The starting design is a 90-residue minibinder with four helices, set against a bacterial Immunity protein 35 domain-containing protein. All structures and binding effects described here are computed estimates that only experiments could confirm.

Target sequence: MITIETAKSIVDKLIPNGFHITSIKEGNLYWYFGVKSDDGLPLPGISPIVIDKKTGNSTGIPSAPYYVRNEDPLPIELDYENAITIM

Starting design: SDIYFDLLKMALEVFKKIGYSYKNISEKELEKVEKELKKLFKKVQQSEEQKEKNKEYVKNFDKIKNFFLKYKGKIKSEKQALKEFYKYVN

The two are predicted to dock like this:
């Protein structure tokens, strides 16, 4: 298991200049990082940035939520829904 | 695909920042949101993949604009906006 500090360092290296971490949520399997620009705009392409607790790999969550798709939730969607805000 | 939903979510965030209401938004206000997003896309070109996504976002913004104009006064929440948009594009 990687530490939250290591996960945060990974995310800091992934985000472009002018963006910063605005929130951290902890799930059972992943950390979820909210990121915005210094003037409060979203990061295009990925939100949240998701880090696997075991591997430190970045992964994705579907942009269209399961309840919009009328599908059973993926494990990552349940993990995110139940994640606890740390910061 | 996910391009449409990425773009919709970004547009909703810009609405919140600027203080525009998606419930009663005008064409002029949507053009302002588009302009803000284009500025944002110019700043975020960290990879070829992201550059290609940005091009698709710009190309497809009319779909977002037409959705909000068509459903003006009919959408009461962001959750409902997501649900109705899914039907609109599928």
């Amino acid at each position: 298991m990687i530490t939250i500090e290591t996960a945060k360092s990974i995310v800091d290296k992934l985000i472009p200049n002018g963006f910063h971490i605005t929130s951290i949520k902890e799930g059972n399997l992943y950390w979820y990082f909210g990121v915005k620009s210094d003037d409060g705009l979203p990061l295009p392409g990925i939100s949240p940035i998701v880090i696997d607790k075991k591997t430190g790999n970045s992964t994705g969550i579907p942009s269209a939520p399961y309840y919009v798709r009328n599908e059973d939730p993926l494990p990552i969607e349940l993990d995110y829904e139940n994640a606890i805000t740390i910061m | 695909s996910d391009i449409y939903f990425d773009l919709l979510k970004m547009a909703l965030e810009v609405f919140k920042k600027i203080g525009y209401s998606y419930k009663n938004i005008s064409e002029k206000e949507l053009e302002k949101v588009e302009k803000e997003l284009k500025k944002l896309f110019k700043k975020v070109q960290q990879s070829e993949e992201q550059k290609e996504k940005n091009k698709e976002y710009v190309k497809n913004f009319d779909k977002i604009k037409n959705f909000f104009l068509k459903y003006k006064g009919k959408i009461k929440s962001e959750k409902q906006a997501l649900k109705e948009f899914y039907k609109y594009v599928n």

The binder sits mainly on target loops. Its Met10, Leu40, Phe41 and Val44 gather around the target's Leu41 to Pro44, while its Phe5, Lys79 and Tyr86 cover a second patch between the target's Ser63 and Arg69. Binder Glu13 and Lys17 form salt bridges with target Lys36 and Asp39, respectively. Each design below mutates the baseline, the best design so far, and is compared with it.

## Design 1: positions 53 and 57

What does K53L+Y57K do in the binder's third helix?

Prediction: The design ranks worse. Tyr57 donates or accepts a hydrogen bond at the backbone of target Gly45, whereas lysine only grazes that loop. Leu53 loses the faint contact Lys53 has there. The missing hydrogen bond may matter, but the two mutations are not tested separately. The starting design remains the baseline.

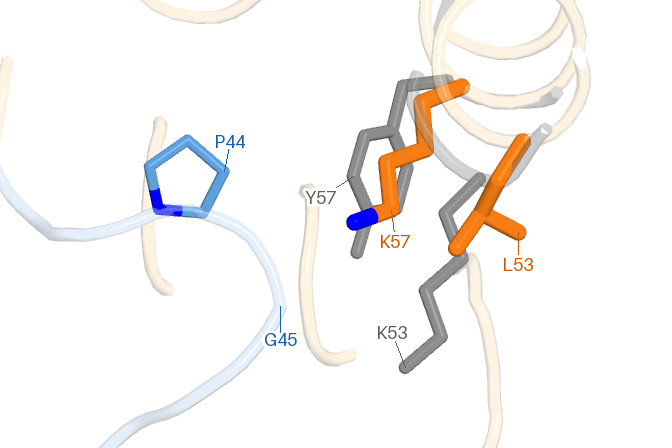
K53L+Y57K near target Pro44 and Gly45, with old side chains in gray, new ones in orange and target residues in blue. In every panel, a dashed line is a polar contact in that particular model; the text counts only contacts that most of the models share.

## Design 2: position 17

How does K17L, in the first helix, fare?

Prediction: It ranks better and becomes the baseline. Lys17 has a salt bridge and a backbone hydrogen bond with target Asp39. Leucine gives these up and lies against target Gly40 and Leu41. Nonpolar cover may be worth more here than a charge pair competing with water. Elsewhere, binder Phe5, Gln50 and Lys83 gain contacts with target Pro65, Pro44 and Val68, respectively.

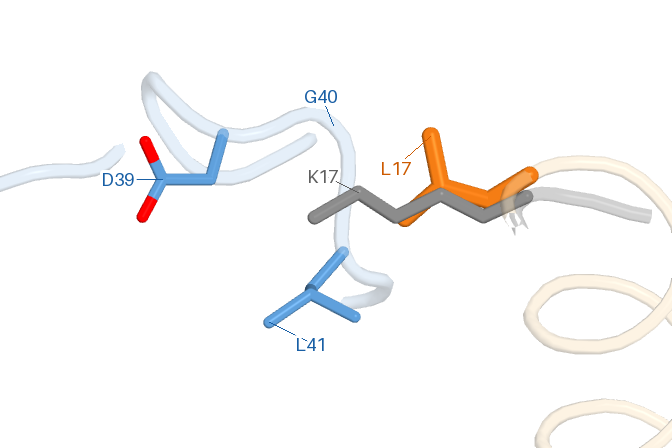
K17L beside target Asp39, Gly40 and Leu41.

## Design 3: position 79

What happens with K79H in the fourth helix?

Prediction: The ranking is about the same, so the baseline stays. Histidine rests against target Tyr67 just as lysine does, suggesting that this contact does not need a full positive charge.

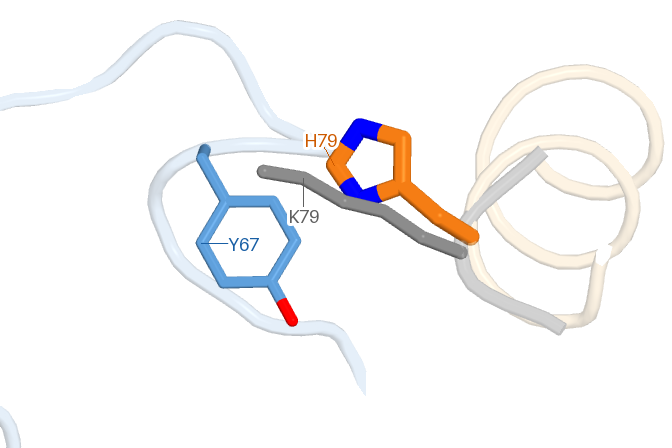
K79H next to target Tyr67.

## Design 4: position 40

How does the second helix respond to L40S?

Prediction: The design ranks about level with the baseline and is not kept. Leu40 touches target Leu41, Pro42 and Pro44. The small serine still meets Leu41 and Pro44 and hydrogen-bonds to the Pro42 backbone, while binder Lys43 gains a salt bridge with target Asp39. These polar gains may offset the lost nonpolar surface.

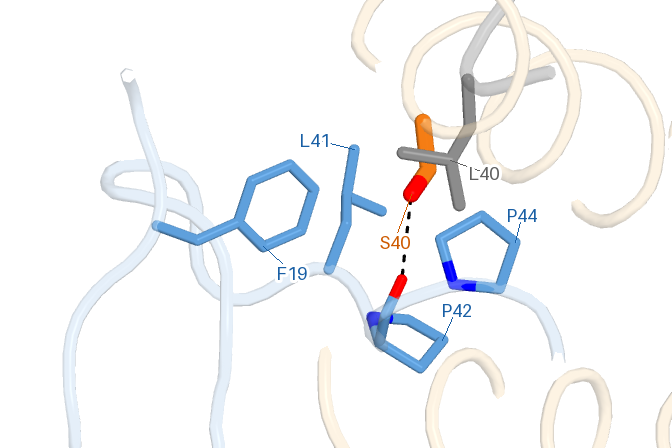
L40S among target Phe19, Leu41, Pro42 and Pro44.

## Design 5: positions 1 and 40

What follows from S1E+L40M, at the binder's N-terminus and in its second helix?

Prediction: Binding is predicted to be far weaker, and the pair is dropped. Glu1 brushes target Ala64, where serine has no lasting contact. Met40 keeps leucine's partners and also reaches target Phe19. Binder Phe5 and Gln50 lose touch with target Pro65 and Pro44, but the contacts do not readily explain so large a fall.

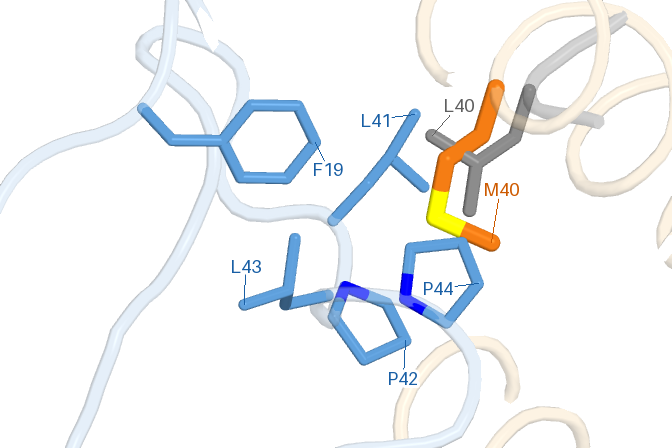
L40M with target Phe19 and the loop from Leu41 to Pro44.

## Design 6: positions 5 and 9

How does F5L+K9Y, in the first helix, compare?

Prediction: It ranks worse and is set aside. The Phe5 ring spans target Ser63, Ala64, Pro65 and Val68, while leucine reaches only Ser63 and Ala64. Tyr9 preserves lysine's hydrogen bond to the Ser63 backbone. The reduced reach at position 5 is the likelier cause, though it is not isolated.

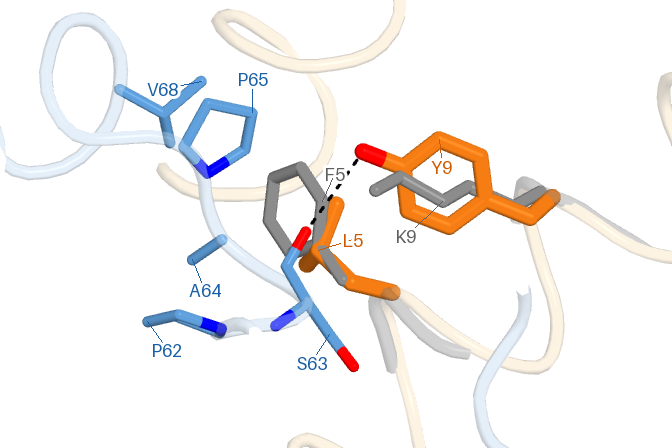
F5L+K9Y by target Pro62, Ser63, Ala64, Pro65 and Val68.

## Design 7: positions 82 and 83

What is the effect of L82F+K83N in the fourth helix?

Prediction: The ranking hardly moves, and the baseline stands. Phe82 settles against target Pro65, which leucine only skims. Asn83 keeps lysine's contact with target Val68 and adds Tyr67. The extra contact brings no evident benefit.

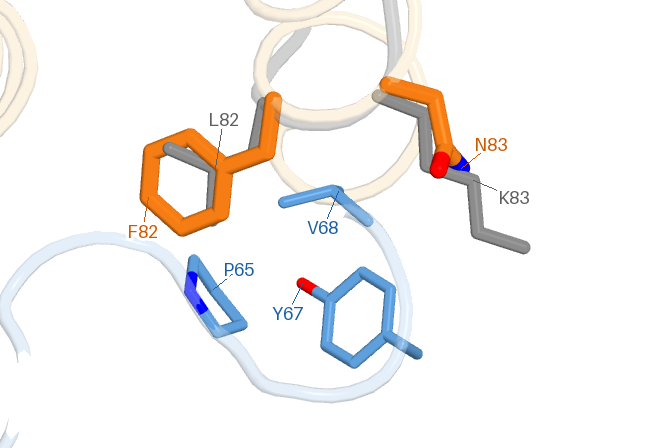
L82F+K83N facing target Pro65, Tyr67 and Val68.

## Design 8: position 50

What does Q50E change in the third helix?

Prediction: The design is predicted to bind more weakly and is not kept. Gln50 lies against target Pro44, but glutamate holds no lasting contact with the target. Since the two are nearly the same size, charge is the probable cause: a carboxylate is costly to shield from water beside a nonpolar proline ring.

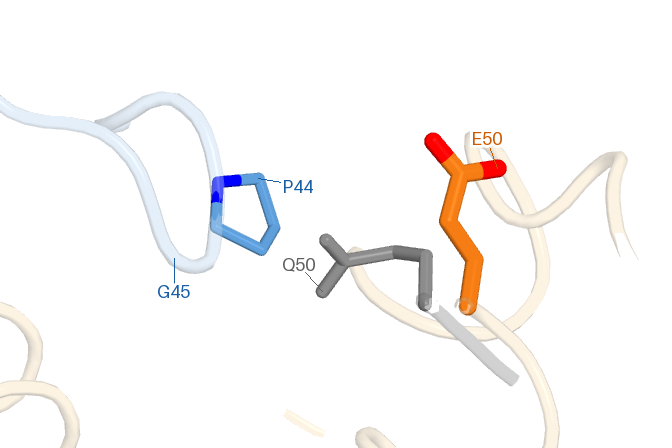
Q50E near target Pro44 and Gly45.

## Design 9: positions 40 and 44

How does L40F+V44W fare, in the second helix and the loop after it?

Prediction: It ranks far worse, leaving the baseline in place. Phe40 adds target Phe19, Ser37 and Leu43 to its partners but loses Pro44. Trp44 also leaves target Pro44, which valine touches, and spreads toward Pro16, Asn17 and Leu43. The two large rings touch more of the target, yet may spoil the fit around Pro44.

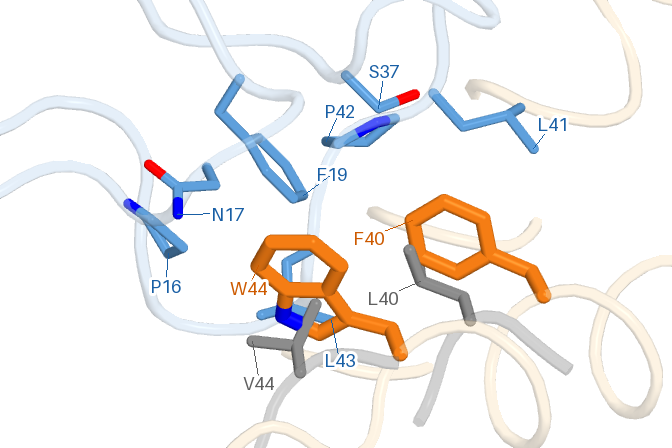
L40F+V44W amid target Pro16, Asn17, Phe19, Ser37, Leu41, Pro42 and Leu43.

## Design 10: positions 17 and 79

What comes of L17V+K79M, in the first and fourth helices?

Prediction: There is no clear change in rank, so neither mutation is carried forward. Val17 keeps leucine's contact with target Leu41 but falls short of Gly40. Met79 takes over lysine's place against target Tyr67. A smaller nonpolar residue seems adequate at position 17, at least in this pairing.

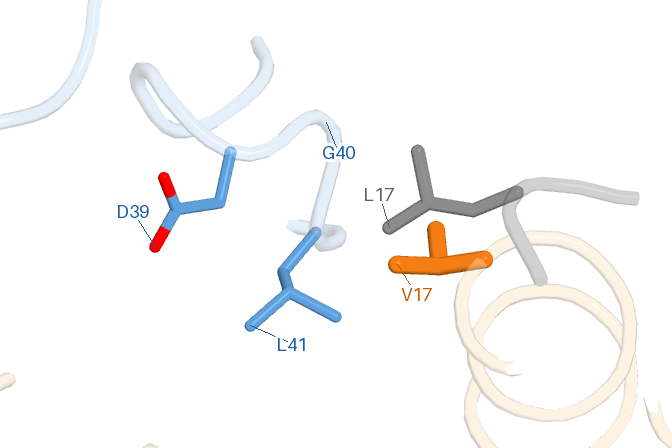
L17V beside target Asp39, Gly40 and Leu41.

## Design 11: positions 18 and 70

What does I18K+K70E do, in the first and third helices?

Prediction: This design ranks better, and both mutations join the baseline. Neither position makes a lasting target contact before or after, although binder Glu36 now touches target Leu41. The contacts do not explain the gain well; an indirect effect on the binder's fold or surface charge is possible.

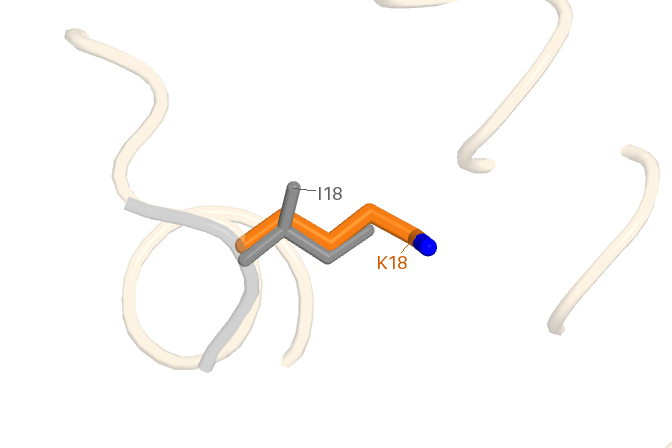
I18K, with no target residue close enough to be drawn.

## Design 12: position 40

How does the interface take L40W in the second helix?

Prediction: Much weaker binding is predicted, and the mutation is discarded. Trp40 keeps leucine's contacts with target Leu41 and Pro44 and hydrogen-bonds to the Pro42 backbone. However, binder Met10 loses target Pro42, and binder Glu36 loses target Leu41. Serine makes the same kind of bond without a penalty, so tryptophan's bulk is the likely problem.

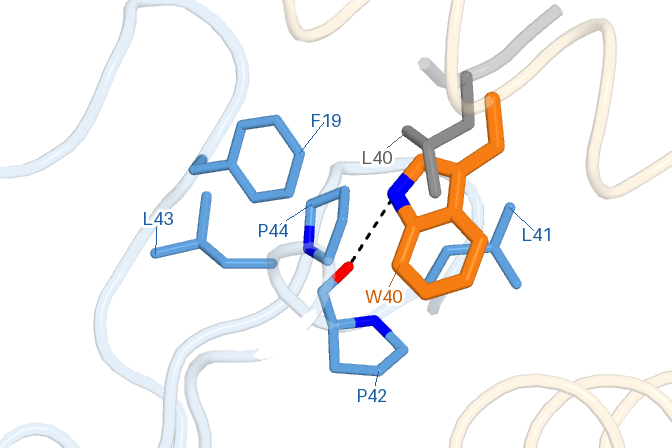
L40W against target Phe19 and the loop from Leu41 to Pro44.

## Design 13: positions 79 and 86

What happens when the fourth helix carries K79F+Y86L?

Prediction: The design ranks far below the baseline, which is retained. Phe79 meets target Tyr67 as lysine does. Tyr86 covers target Ala64, Val68 and Arg69, but leucine holds only Val68. Because position 79 tolerates histidine and methionine, suspicion falls on the lost tyrosine, although a cost from Phe79 cannot be excluded.

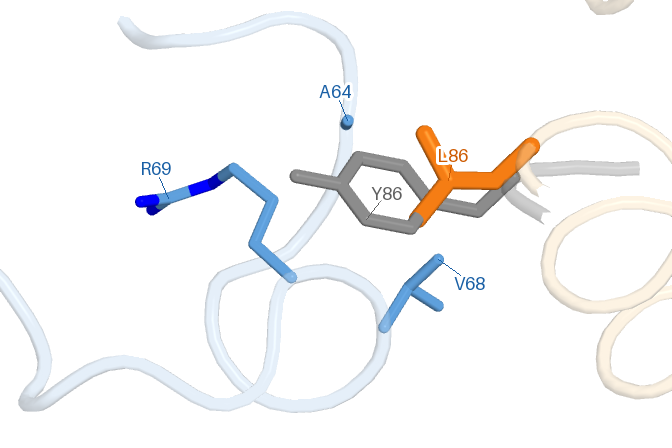
Y86L by target Ala64, Val68 and Arg69.

## Design 14: positions 5 and 54

How does F5L+N54Q, in the first and third helices, compare?

Prediction: It ranks worse and goes no further. Leu5 again fails to reach target Pro65 and Val68, and binder Tyr86 again loses target Arg69. Gln54 gives up asparagine's slight contact with target Pro44. The same pattern with a different partner mutation strengthens the case for phenylalanine at position 5.

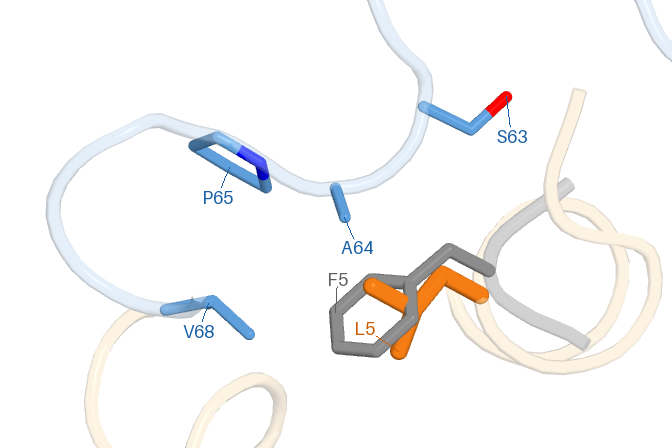
F5L alongside target Ser63, Ala64, Pro65 and Val68.

## Design 15: positions 6 and 21

What results from D6E+S21D, in the first helix and the following loop?

Prediction: The design is predicted to bind more tightly and becomes the baseline. Asp6 hydrogen-bonds to target Ser63, whereas the longer glutamate leans on target Ile46. Binder Lys9 moves its backbone hydrogen bond from target Ser63 to Ser47, binder Gln46 bonds to the target's Pro44 backbone, and binder Val14 meets target Pro42. This rearrangement may underlie the gain. Position 21 stays off the interface, but an indirect contribution remains possible.

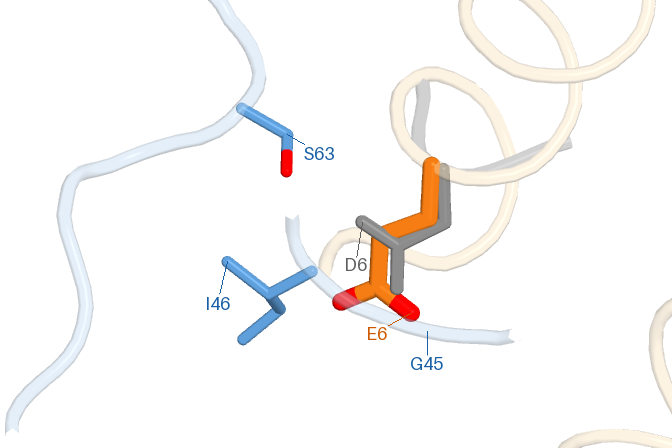
D6E near target Gly45, Ile46 and Ser63.

## Design 16: positions 10 and 41

What does M10A+F41W do across the first and second helices?

Prediction: The pair ranks worse and is left out. Ala10 still touches target Pro42 and Pro44, and Trp41 still touches Pro44. However, binder Glu6, Lys9 and Leu17 lose target Ile46, Ser47 and Gly40, respectively. Shrinking one side chain while enlarging the other may shift how the first helix sits.

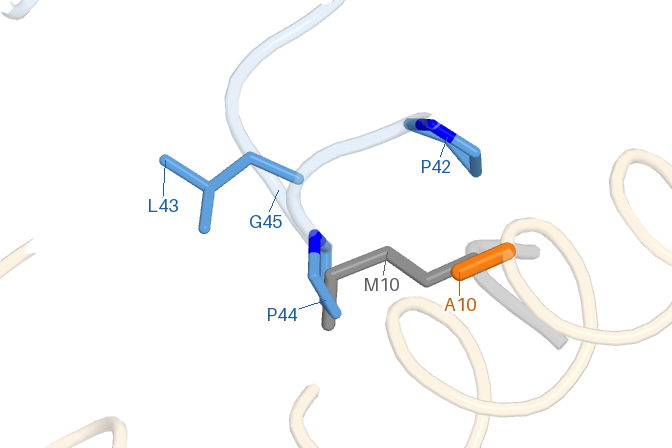
M10A beside target Pro42, Leu43, Pro44 and Gly45.

## Design 17: positions 5 and 57

How does F5I+Y57E fare, in the first and third helices?

Prediction: Predicted binding is far weaker, so the baseline holds. Like leucine, Ile5 keeps target Ser63 and Ala64 but misses Pro65 and Val68. Tyr57 by now only brushes target Gly45, and glutamate loses even that. Binder Glu6 and Lys9 also let go of target Ile46 and Ser47. Either mutation could contribute.

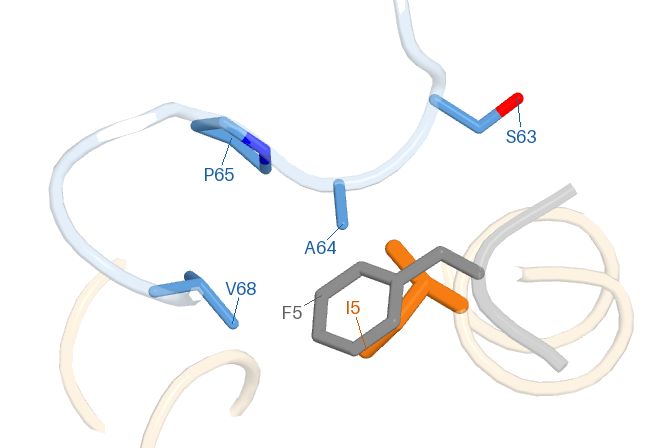
F5I facing target Ser63, Ala64, Pro65 and Val68.

## Design 18: positions 6 and 44

What follows from E6Y+V44Y, in the first helix and the loop after the second?

Prediction: The design ranks far worse and is not adopted. Where Glu6 touches only target Ile46, tyrosine hydrogen-bonds to the backbone of Leu43, Ile46 and Ser47. Tyr44 keeps valine's contacts with target Pro16 and Phe19 and bonds to the Asn17 backbone. Yet binder Lys9 and Gln46 lose their bonds to target Ser47 and Pro44. The rings may displace a better arrangement, though neither can be blamed alone.

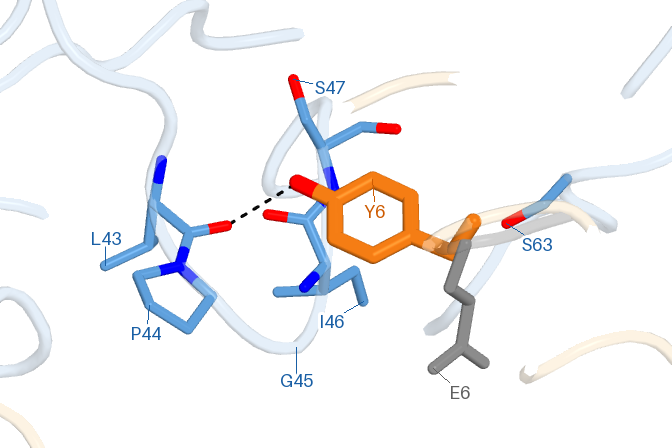
E6Y with the target loop from Leu43 to Ser47, and Ser63.

## What the target wants

The best overall is design 15, carrying D6E+K17L+I18K+S21D+K70E. It ranks far better than the start, and its interface is predicted with confidence.

Final design: SDIYFELLKMALEVFKLKGYDYKNISEKELEKVEKELKKLFKKVQQSEEQKEKNKEYVKNFDKIKNFFLEYKGKIKSEKQALKEFYKYVN

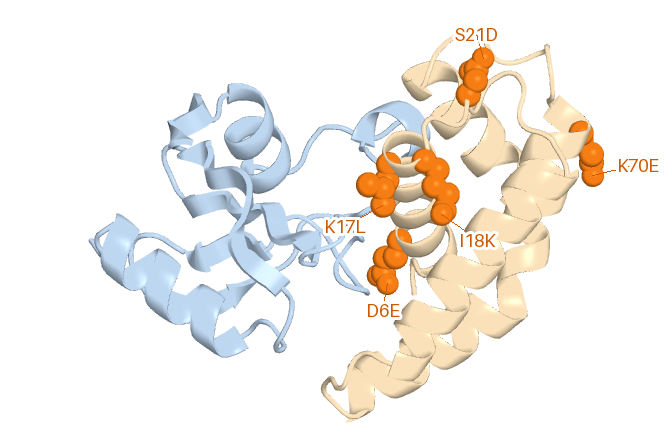
The final complex, with the target in pale blue, the binder in pale orange and side chains that differ from the start as orange spheres.

The predictions favor aromatic cover on the target patch from Ser63 to Arg69, supplied by binder Phe5 and Tyr86. Every design that replaces either with an aliphatic residue ranks worse, though always alongside another mutation. Binder positions 79, 82 and 83 appear more forgiving.

Along the target's Gly40 to Pro44, they favor a close, largely nonpolar fit: binder Met10 and Phe41, leucine or valine at 17, leucine or even serine at 40, and a compact Val44 beside target Phe19. Neutral glutamine suits binder position 50. Around these, the best design has Glu6 against target Ile46, backbone hydrogen bonds from Lys9 and Gln46, and a salt bridge between Glu13 and target Lys36. Its Lys18, Asp21 and Glu70 lie off the interface, with their individual roles unresolved.

The predictions argue against a negative charge at binder position 50 and tryptophan at 40, and, less directly, against other enlargements at 40, large rings at 6 or 44, and losing Tyr57. On this target, they favor side chains that fit over those that simply touch more.